Interviewer: What is the target, and what is its site like?

Designer: It is the acetyltransferase YpeA from Eubacteriales. The site spans helices and loops, mixing charged side chains, hydrophobic ones and exposed backbone. All structures and binding outcomes here are computed, with no experiment behind them.

Interviewer: The target sequence is: MIREIVKEDFSGLMELYMQLGDNPMPEKTPQIMELWNRILQDKNYHIIIIEKEGKIVSSCVCAIIPNFTHTQRPYAFIENVVTDKEYRKKGLATACLNYAKEIAVKENCYKLMLLTGSKKESTLNFYEQAGYNKKDKTAFIQWI

The starting design, a 78-residue minibinder, is: GIPLPDDMTRAQQRAIIVEVQRRFQRANGLEHREHVGDDGPDTPAELLFYRLLREAWRAAERGDVAELRRHVRQMLAL

Predicted structure:
Amino acid sequence: MIREIVKEDFSGLMELYMQLGDNPMPEKTPQIMELWNRILQDKNYHIIIIEKEGKIVSSCVCAIIPNFTHTQRPYAFIENVVTDKEYRKKGLATACLNYAKEIAVKENCYKLMLLTGSKKESTLNFYEQAGYNKKDKTAFIQWI
Amino acid sequence: GIPLPDDMTRAQQRAIIVEVQRRFQRANGLEHREHVGDDGPDTPAELLFYRLLREAWRAAERGDVAELRRHVRQMLAL
């Protein structure tokens, strides 16, 4: 079932995030749970998940950014695209991206954008098949 | 390697799991990976590692140090 997160999804989502590199299970400190509640209340921060067999197996974030240019149309940034390795190659990441695109259209965004650190042709082809143009803009990153 | 005393505190249990995960990810080039379908090598060792990682965290949540040590030893053997 594809949907946005609810309060009870904390542990299941964090278990999936461990597959995104250096993301250990967080402790449920007051500070961490306050961050979780703040995200749940943020109408511009959409965490999309797919649940299979009681487990969160795929997710992405769709962050809506308010904007004054382009006739005050917002834009969306896609982050944290992850699918459980046991559930790969079943179209789940595509379903998450399509759900995010529908949110962005509903919010009147003029563009969606994302960055990937992957140089693998299979990953680049995946995003291109999802409609993301890798040749349009140049991206710059500075780690801090 | 990594010491695994049978009287680990909760903080020590968490630190060991974090360290073991970081070692595996560095050894396999997985540090800043997006997992989108085919986002990296899909080896039997990698699949087993993430299953054990989940079980190690659940053992730590229960305070089951014996089970945690067993899972960590399996992860280190990969």

Each variant is compared with the parent, the best design so far. If the binder were built with Gly37Val in its loop, would it beat the start?

Designer: Most likely, yes. The start has no reliable docked position, whereas Val37 rests against target Val81 and Phe126 and hydrogen-bonds through its backbone to target Arg88. Valine plausibly adds a hydrophobic anchor and restrains the loop. This variant becomes the parent.

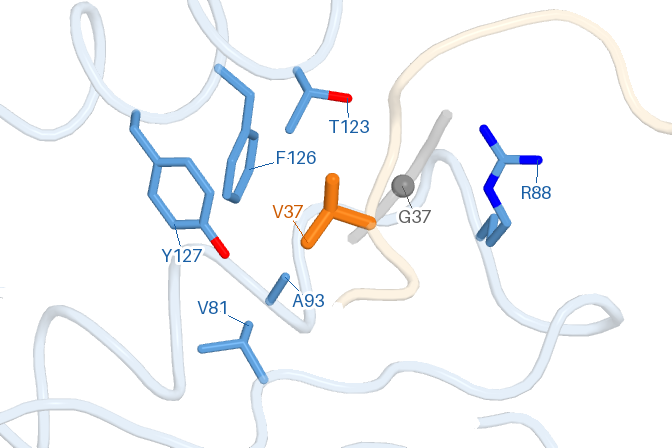
Gly37Val near target Val81, Arg88 and Phe126, with the old residue gray, the new orange and the target's residues blue. In every panel, a dashed line is a polar contact in that particular model; the text follows the consensus of the predictions, so the two can differ.

Interviewer: Does Glu46Leu, in helix 2, gain or lose affinity?

Designer: It loses predicted affinity. Glu46 lies against target Lys85 and forms a salt bridge with it; with leucine, the binder cannot be placed confidently. Losing that charge pairing is a likely cause, and Glu46 stays.

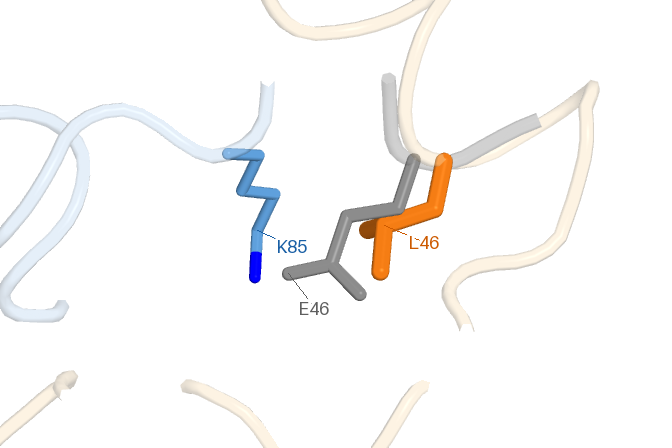
Glu46Leu beside target Lys85.

Interviewer: In the model, does the loop mutation Asp38Asn tighten or loosen the complex?

Designer: It loosens the modelled complex. Asp38 touches target Lys89 and hydrogen-bonds to its backbone. Asn38 instead meets target Phe126 and bonds through its own backbone to target Ser122, while binder Val36 picks up target Leu20. Removing the charge seems to reseat the loop less favorably.

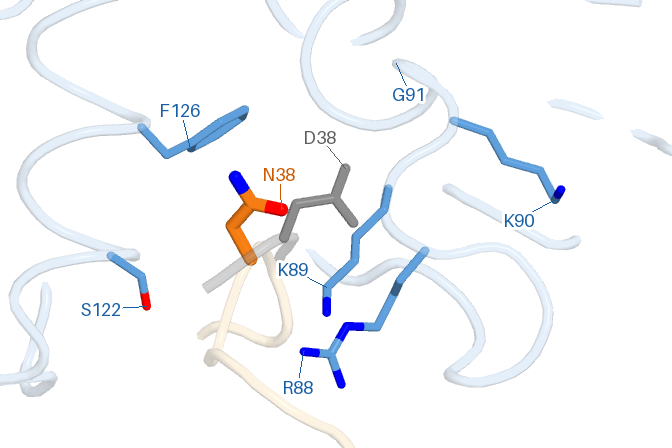
Asp38Asn with target Lys89, Ser122 and Phe126.

Interviewer: How would Arg14Ile in helix 1, together with Asp38Trp, change engagement?

Designer: It greatly weakens predicted engagement. Arg14 normally forms a salt bridge with target Glu27 and bonds to the backbone of target Met25, while Asp38 holds target Lys89. Neither replacement reproduces that polar chemistry, and no dependable complex emerges. The blame cannot be divided between them.

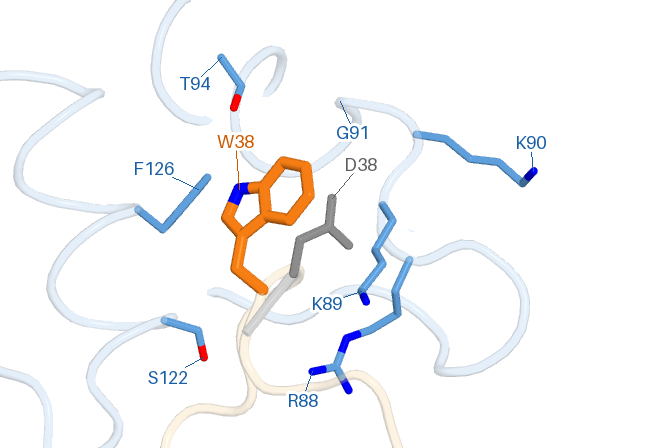
Asp38Trp among target Lys89, Thr94 and Phe126.

Interviewer: Does binding improve with Arg22Lys in helix 1 and Pro41Trp in the loop?

Designer: No, predicted binding declines. Arg22's salt bridge to target Asp22 dwindles to a glancing contact with lysine. Trp41 reaches target Lys89, where proline had no consistent partner. The added packing may not repay the lost bridge, though neither mutation appears alone.

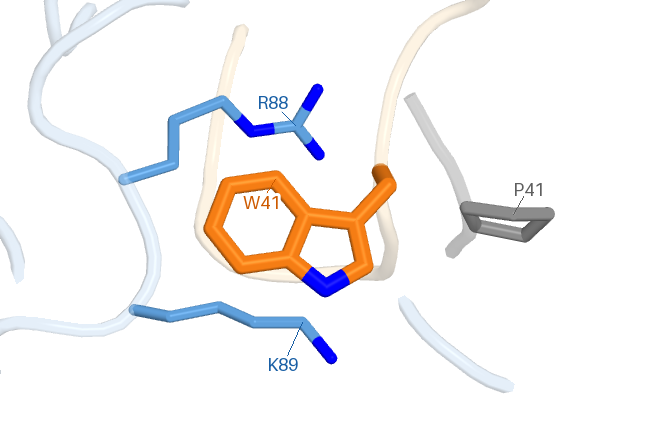
Pro41Trp beside target Arg88 and Lys89.

Interviewer: Suppose His35Val, in the loop, and Glu46Trp were present. Would this be a poorer binder?

Designer: Yes, a far poorer one is predicted. His35 nestles among target Val81, Thr116 and Tyr127, hydrogen-bonding to that tyrosine and the backbone of target Leu115. Valine's side chain cannot make those bonds, and tryptophan cannot keep the salt bridge to target Lys85. The pair leaves the binder without a settled position.

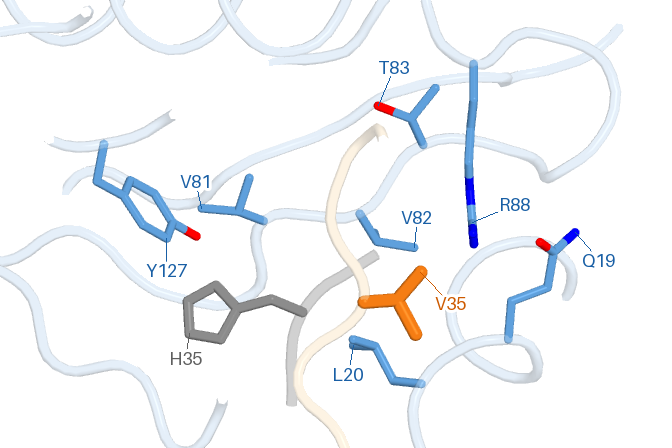
His35Val with target Val81, Thr83 and Tyr127.

Interviewer: Would a variant with just His35Arg beat the parent?

Designer: Probably not; it is expected to fall far short. Histidine's packing and hydrogen bonds give way to an uncertain docking. Arginine can donate hydrogen bonds too, so I infer that this spot needs the ring's particular shape or tolerates a positive charge poorly.

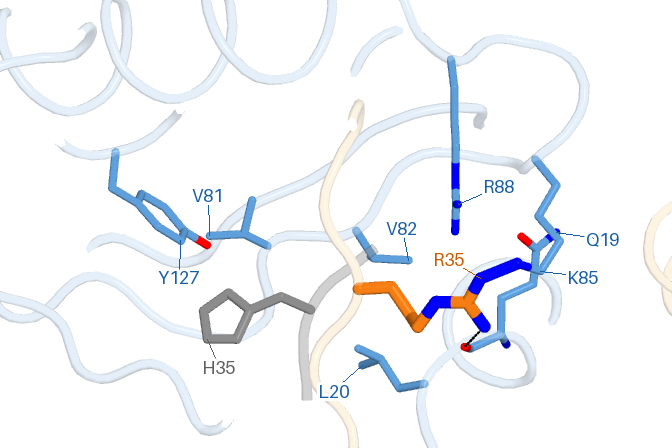
His35Arg near target Leu20, Val81 and Tyr127.

Interviewer: Is affinity gained or lost with Val37Arg and Glu46Tyr?

Designer: Much is lost in the prediction, and no convincing complex forms. A long, charged side chain replaces the valine against target Val81 and Phe126, while tyrosine removes the charge facing target Lys85. Either could be responsible.

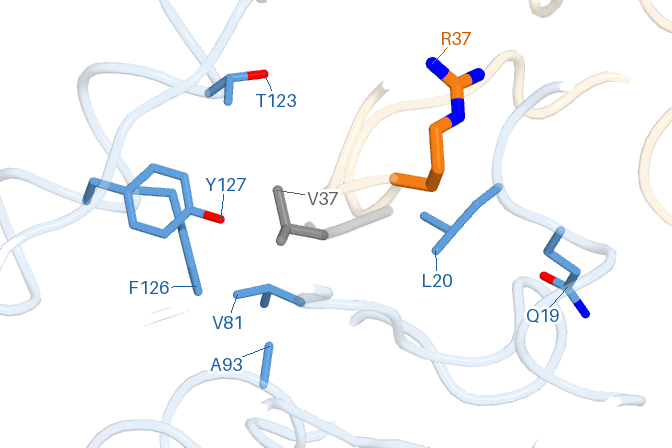
Val37Arg laid onto the parent's pose, near target Val81, Phe126 and Tyr127.

Interviewer: Do the loop mutations Arg33Glu and Glu34Asp make the complex tighter or looser?

Designer: Tighter, in the model. Position 33 keeps its backbone bond to target Gly21, but a like-charge encounter with target Lys85 becomes a salt bridge. Where Glu34 only grazes the target, the shorter Asp34 hydrogen-bonds to target Thr116 and the backbone of Gly117. Binder Val37 gains target Thr123, though binder Glu46 loses packing against that lysine. Both mutations may contribute, and both carry forward.

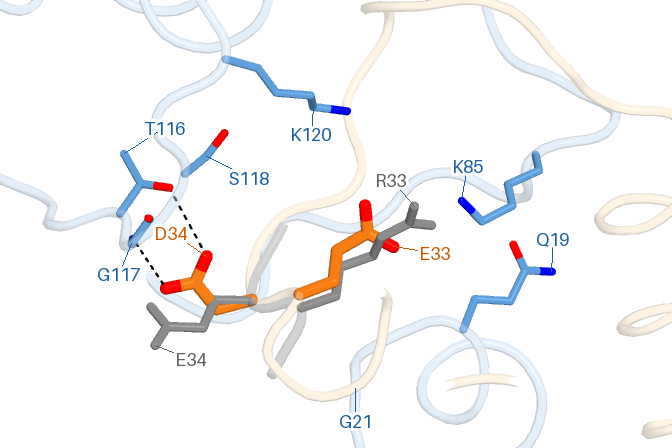
Arg33Glu and Glu34Asp with target Gly21, Lys85, Thr116 and Gly117.

Interviewer: What would Val36Gln and Val37Tyr, further along the loop, do to engagement?

Designer: They sharply weaken computed engagement. Gln36 keeps the backbone bonds to target Val81 and Thr83, but trades packing on target Val82 and Lys85 for Arg88. Tyr37 adds hydrogen bonds to target Thr123, yet binder Glu33 loses its salt bridge and binder Asp34 its bond to target Thr116. The larger side chains may displace the loop.

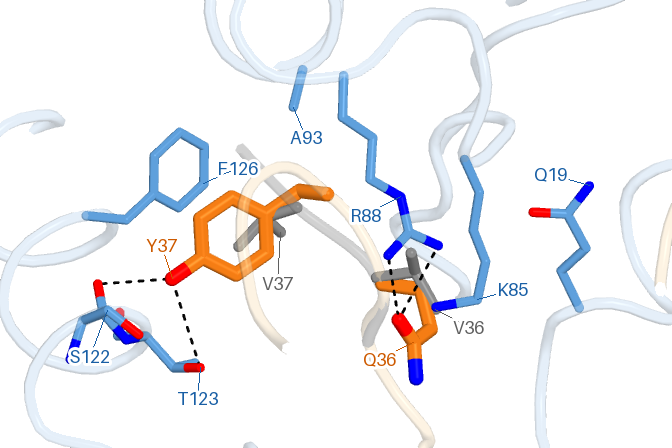
Val36Gln and Val37Tyr among target Arg88, Thr123 and Phe126.

Interviewer: Is binding better with Gln25Tyr in helix 1 and Glu31Asn in the loop?

Designer: No, predicted binding drops steeply, with no trustworthy placement. Gln25 hydrogen-bonds to the target backbone at Met18, Leu20 and Asp22, whereas Glu31 merely brushes target Gly21 and Asp22. That makes losing the glutamine the likelier cause, without proving it.

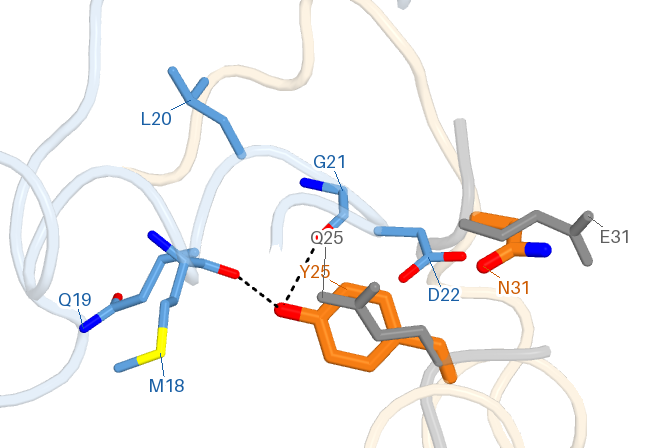
Gln25Tyr and Glu31Asn near target Met18, Leu20, Gly21 and Asp22.

Interviewer: Would Asp34Ala alone make a poorer binder?

Designer: Yes, a much poorer one in the model. Alanine gives up the hydrogen bonds to target Thr116 and Gly117 and only skims target Leu20 and Val81. Binder Glu33 also loses its bridge to target Lys85, suggesting that aspartate helps position its neighbor.

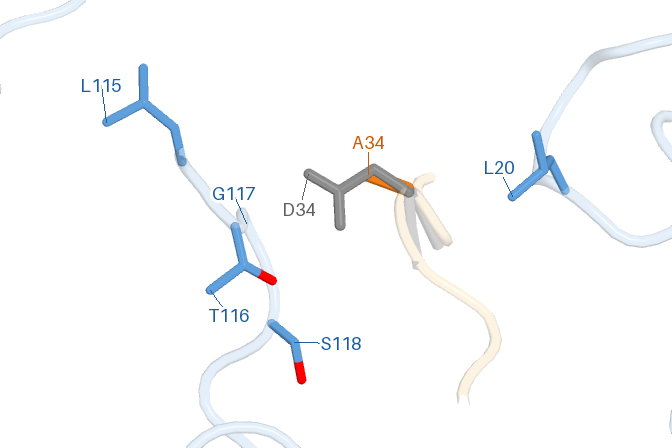
Ala34 replacing aspartate near target Leu20, Thr116 and Gly117.

Interviewer: If Arg51Tyr were built into helix 2, would it outdo the parent?

Designer: Probably not; they are predicted to be about even. Arg51 forms a salt bridge with target Glu86, while tyrosine makes no lasting contact. That bridge appears dispensable here, but the parent stays.

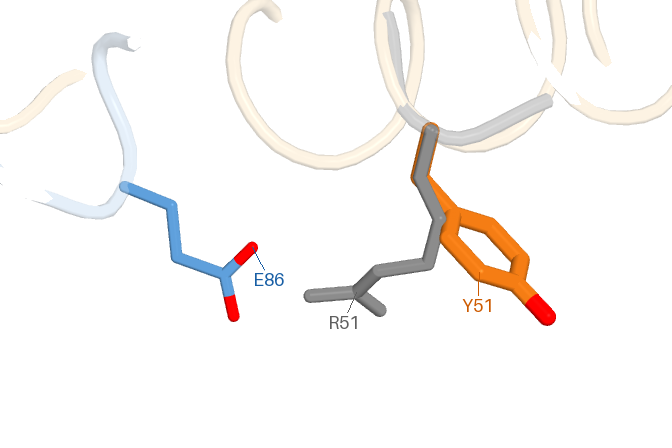
Arg51Tyr beside target Glu86.

Interviewer: Does Arg54Tyr, on the same helix, raise or lower affinity?

Designer: It lowers the expected affinity. Both residues lean on target Glu15, and tyrosine removes a positive charge close to target Lys55. That looks helpful, so these contacts do not explain the loss.

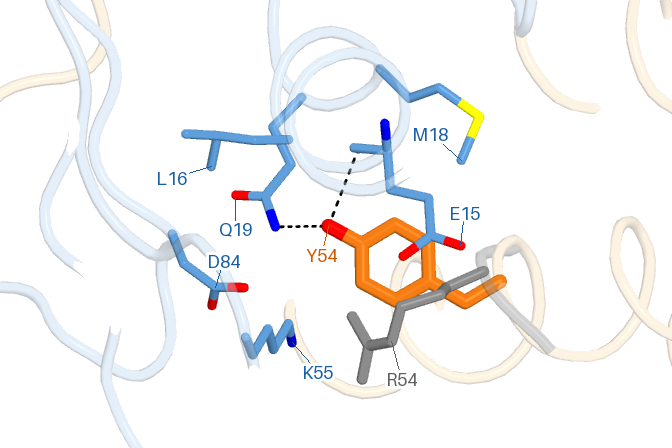
Arg54Tyr with target Glu15 and Lys55.

Interviewer: Does His35Pro, with Leu47Val in helix 2, tighten or loosen the complex?

Designer: The modelled complex loosens considerably. Pro35 touches only target Leu20, giving up histidine's network, and Val47 keeps target Glu86 but loses Lys85. Binder Gln25 rearranges its bonds, and binder Glu33 loses its backbone bond to target Gly21. Proline may distort the loop, but this pair cannot separate the effects.

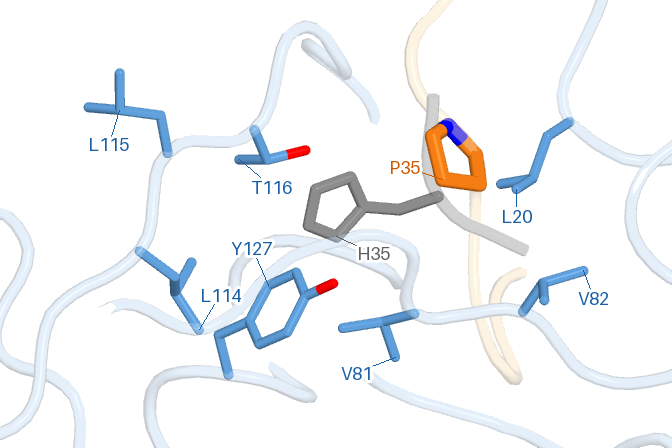
His35Pro among target Leu20, Val81, Leu115 and Tyr127.

Interviewer: How would Gln21Lys, in helix 1, affect engagement?

Designer: It weakens predicted engagement. Lysine keeps glutamine's bond to the target backbone at Met18 and adds others at Leu20 and Asn23. However, binder Arg14 loses its hold on target Met25 and Glu27. The local gain seems to cost more elsewhere along the helix.

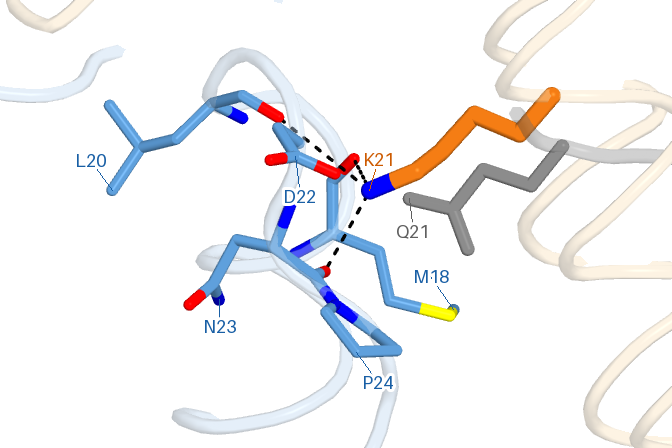
Gln21Lys near target Met18, Leu20 and Asn23.

Interviewer: Compared with the parent, does Leu47Val by itself improve binding?

Designer: Yes, predicted binding improves greatly. Valine touches target Lys85 and Glu86 just as leucine does, but binder Asp38 gains hydrogen bonds to target Thr94, and binder Asp39 meets target Phe126. Binder Arg54 sheds its like-charge encounter with target Lys55, although binder Asp42 loses a bridge to target Arg88. The smaller side chain may let the loop seat better. Val47 is kept, and the earlier pair's loss now points to proline.

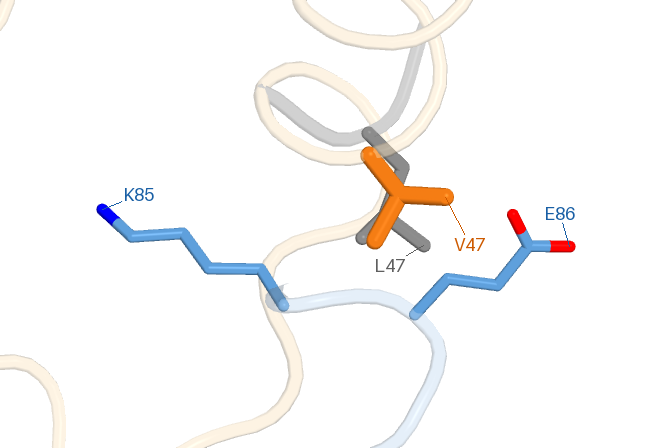
Leu47Val beside target Lys85 and Glu86.

Interviewer: Suppose His35Trp and Val37His were added. Would the binder be poorer?

Designer: Yes, poorer by prediction. Trp35 leaves histidine's partners for target Thr83 and Lys85. His37 retains target Phe126 but loses valine's contacts with target Arg88, Thr123 and Tyr127. Both replacements are bulkier, and either may fit less well.

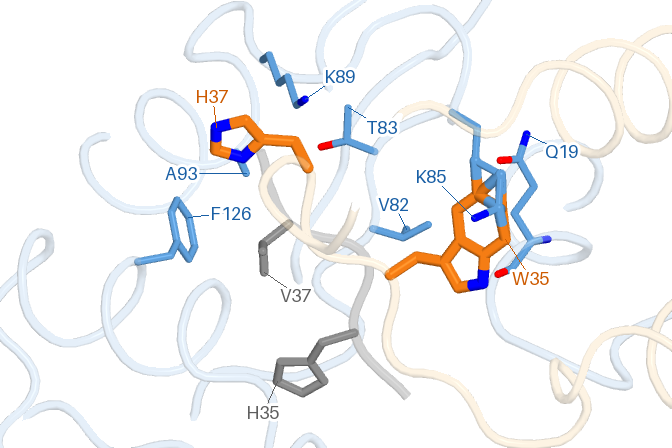
His35Trp and Val37His with target Thr83, Lys85 and Phe126.

Interviewer: Would Leu53Trp, in helix 2, bind better than the parent?

Designer: Probably not; it is predicted to fall far behind. Leu53 sits against target Met18, and with tryptophan no reliable arrangement appears. The large ring may simply lack room.

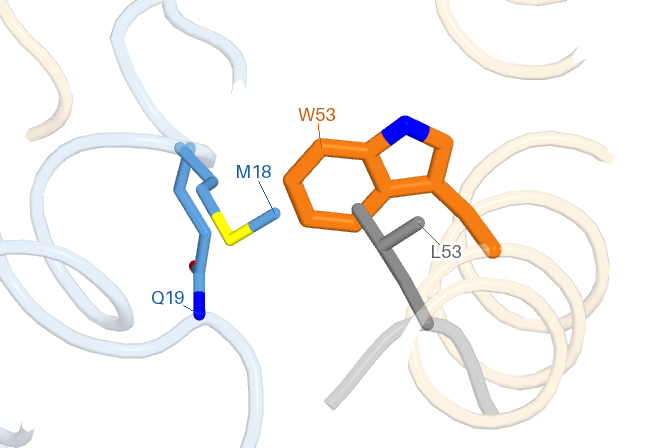
Leu53Trp near target Met18 and Gln19.

Interviewer: Which design comes out best overall?

Designer: The one carrying Gly37Val, Arg33Glu, Glu34Asp and Leu47Val, with a confident modelled interface and far better predicted binding than the start.

Its sequence is: GIPLPDDMTRAQQRAIIVEVQRRFQRANGLEHEDHVVDDGPDTPAEVLFYRLLREAWRAAERGDVAELRRHVRQMLAL

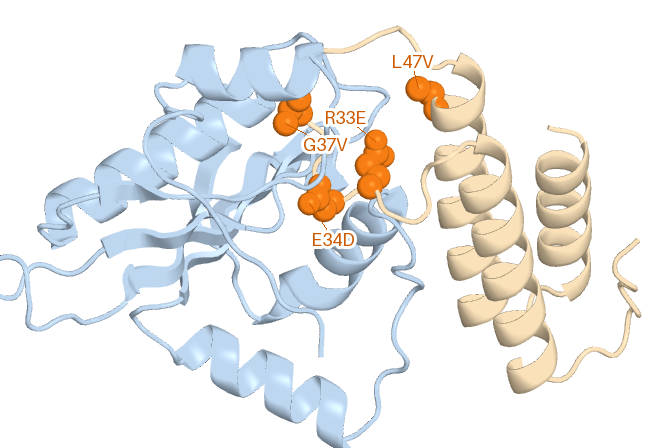
The final complex, with the target pale blue, the binder pale orange and side chains differing from the start as orange spheres.

Interviewer: What does this target want from a binder?

Designer: The predictions favor a closely fitted loop: an acid at 33 for target Lys85 and Lys120, aspartate at 34 for target Thr116 and Gly117, and histidine at 35 for target Leu115 and Tyr127. Binder Val36 pairs with the target's backbone, Val37 offers a compact hydrophobic group to target Phe126 and Tyr127, and binder Asp38 bonds to the target backbone from Leu92 to Thr94.

On helix 1, they favor glutamines at 21 and 25 for exposed target backbone, and arginines at 14 and 22 for target acids. On helix 2, they favor glutamate at 46, valine at 47, leucine at 53 and arginine at 54, while 51 tolerates tyrosine. They argue against replacing His35, removing the acids at 34, 38 or 46, and adding bulk at 37 or 53, though the evidence at 37 comes from paired mutations.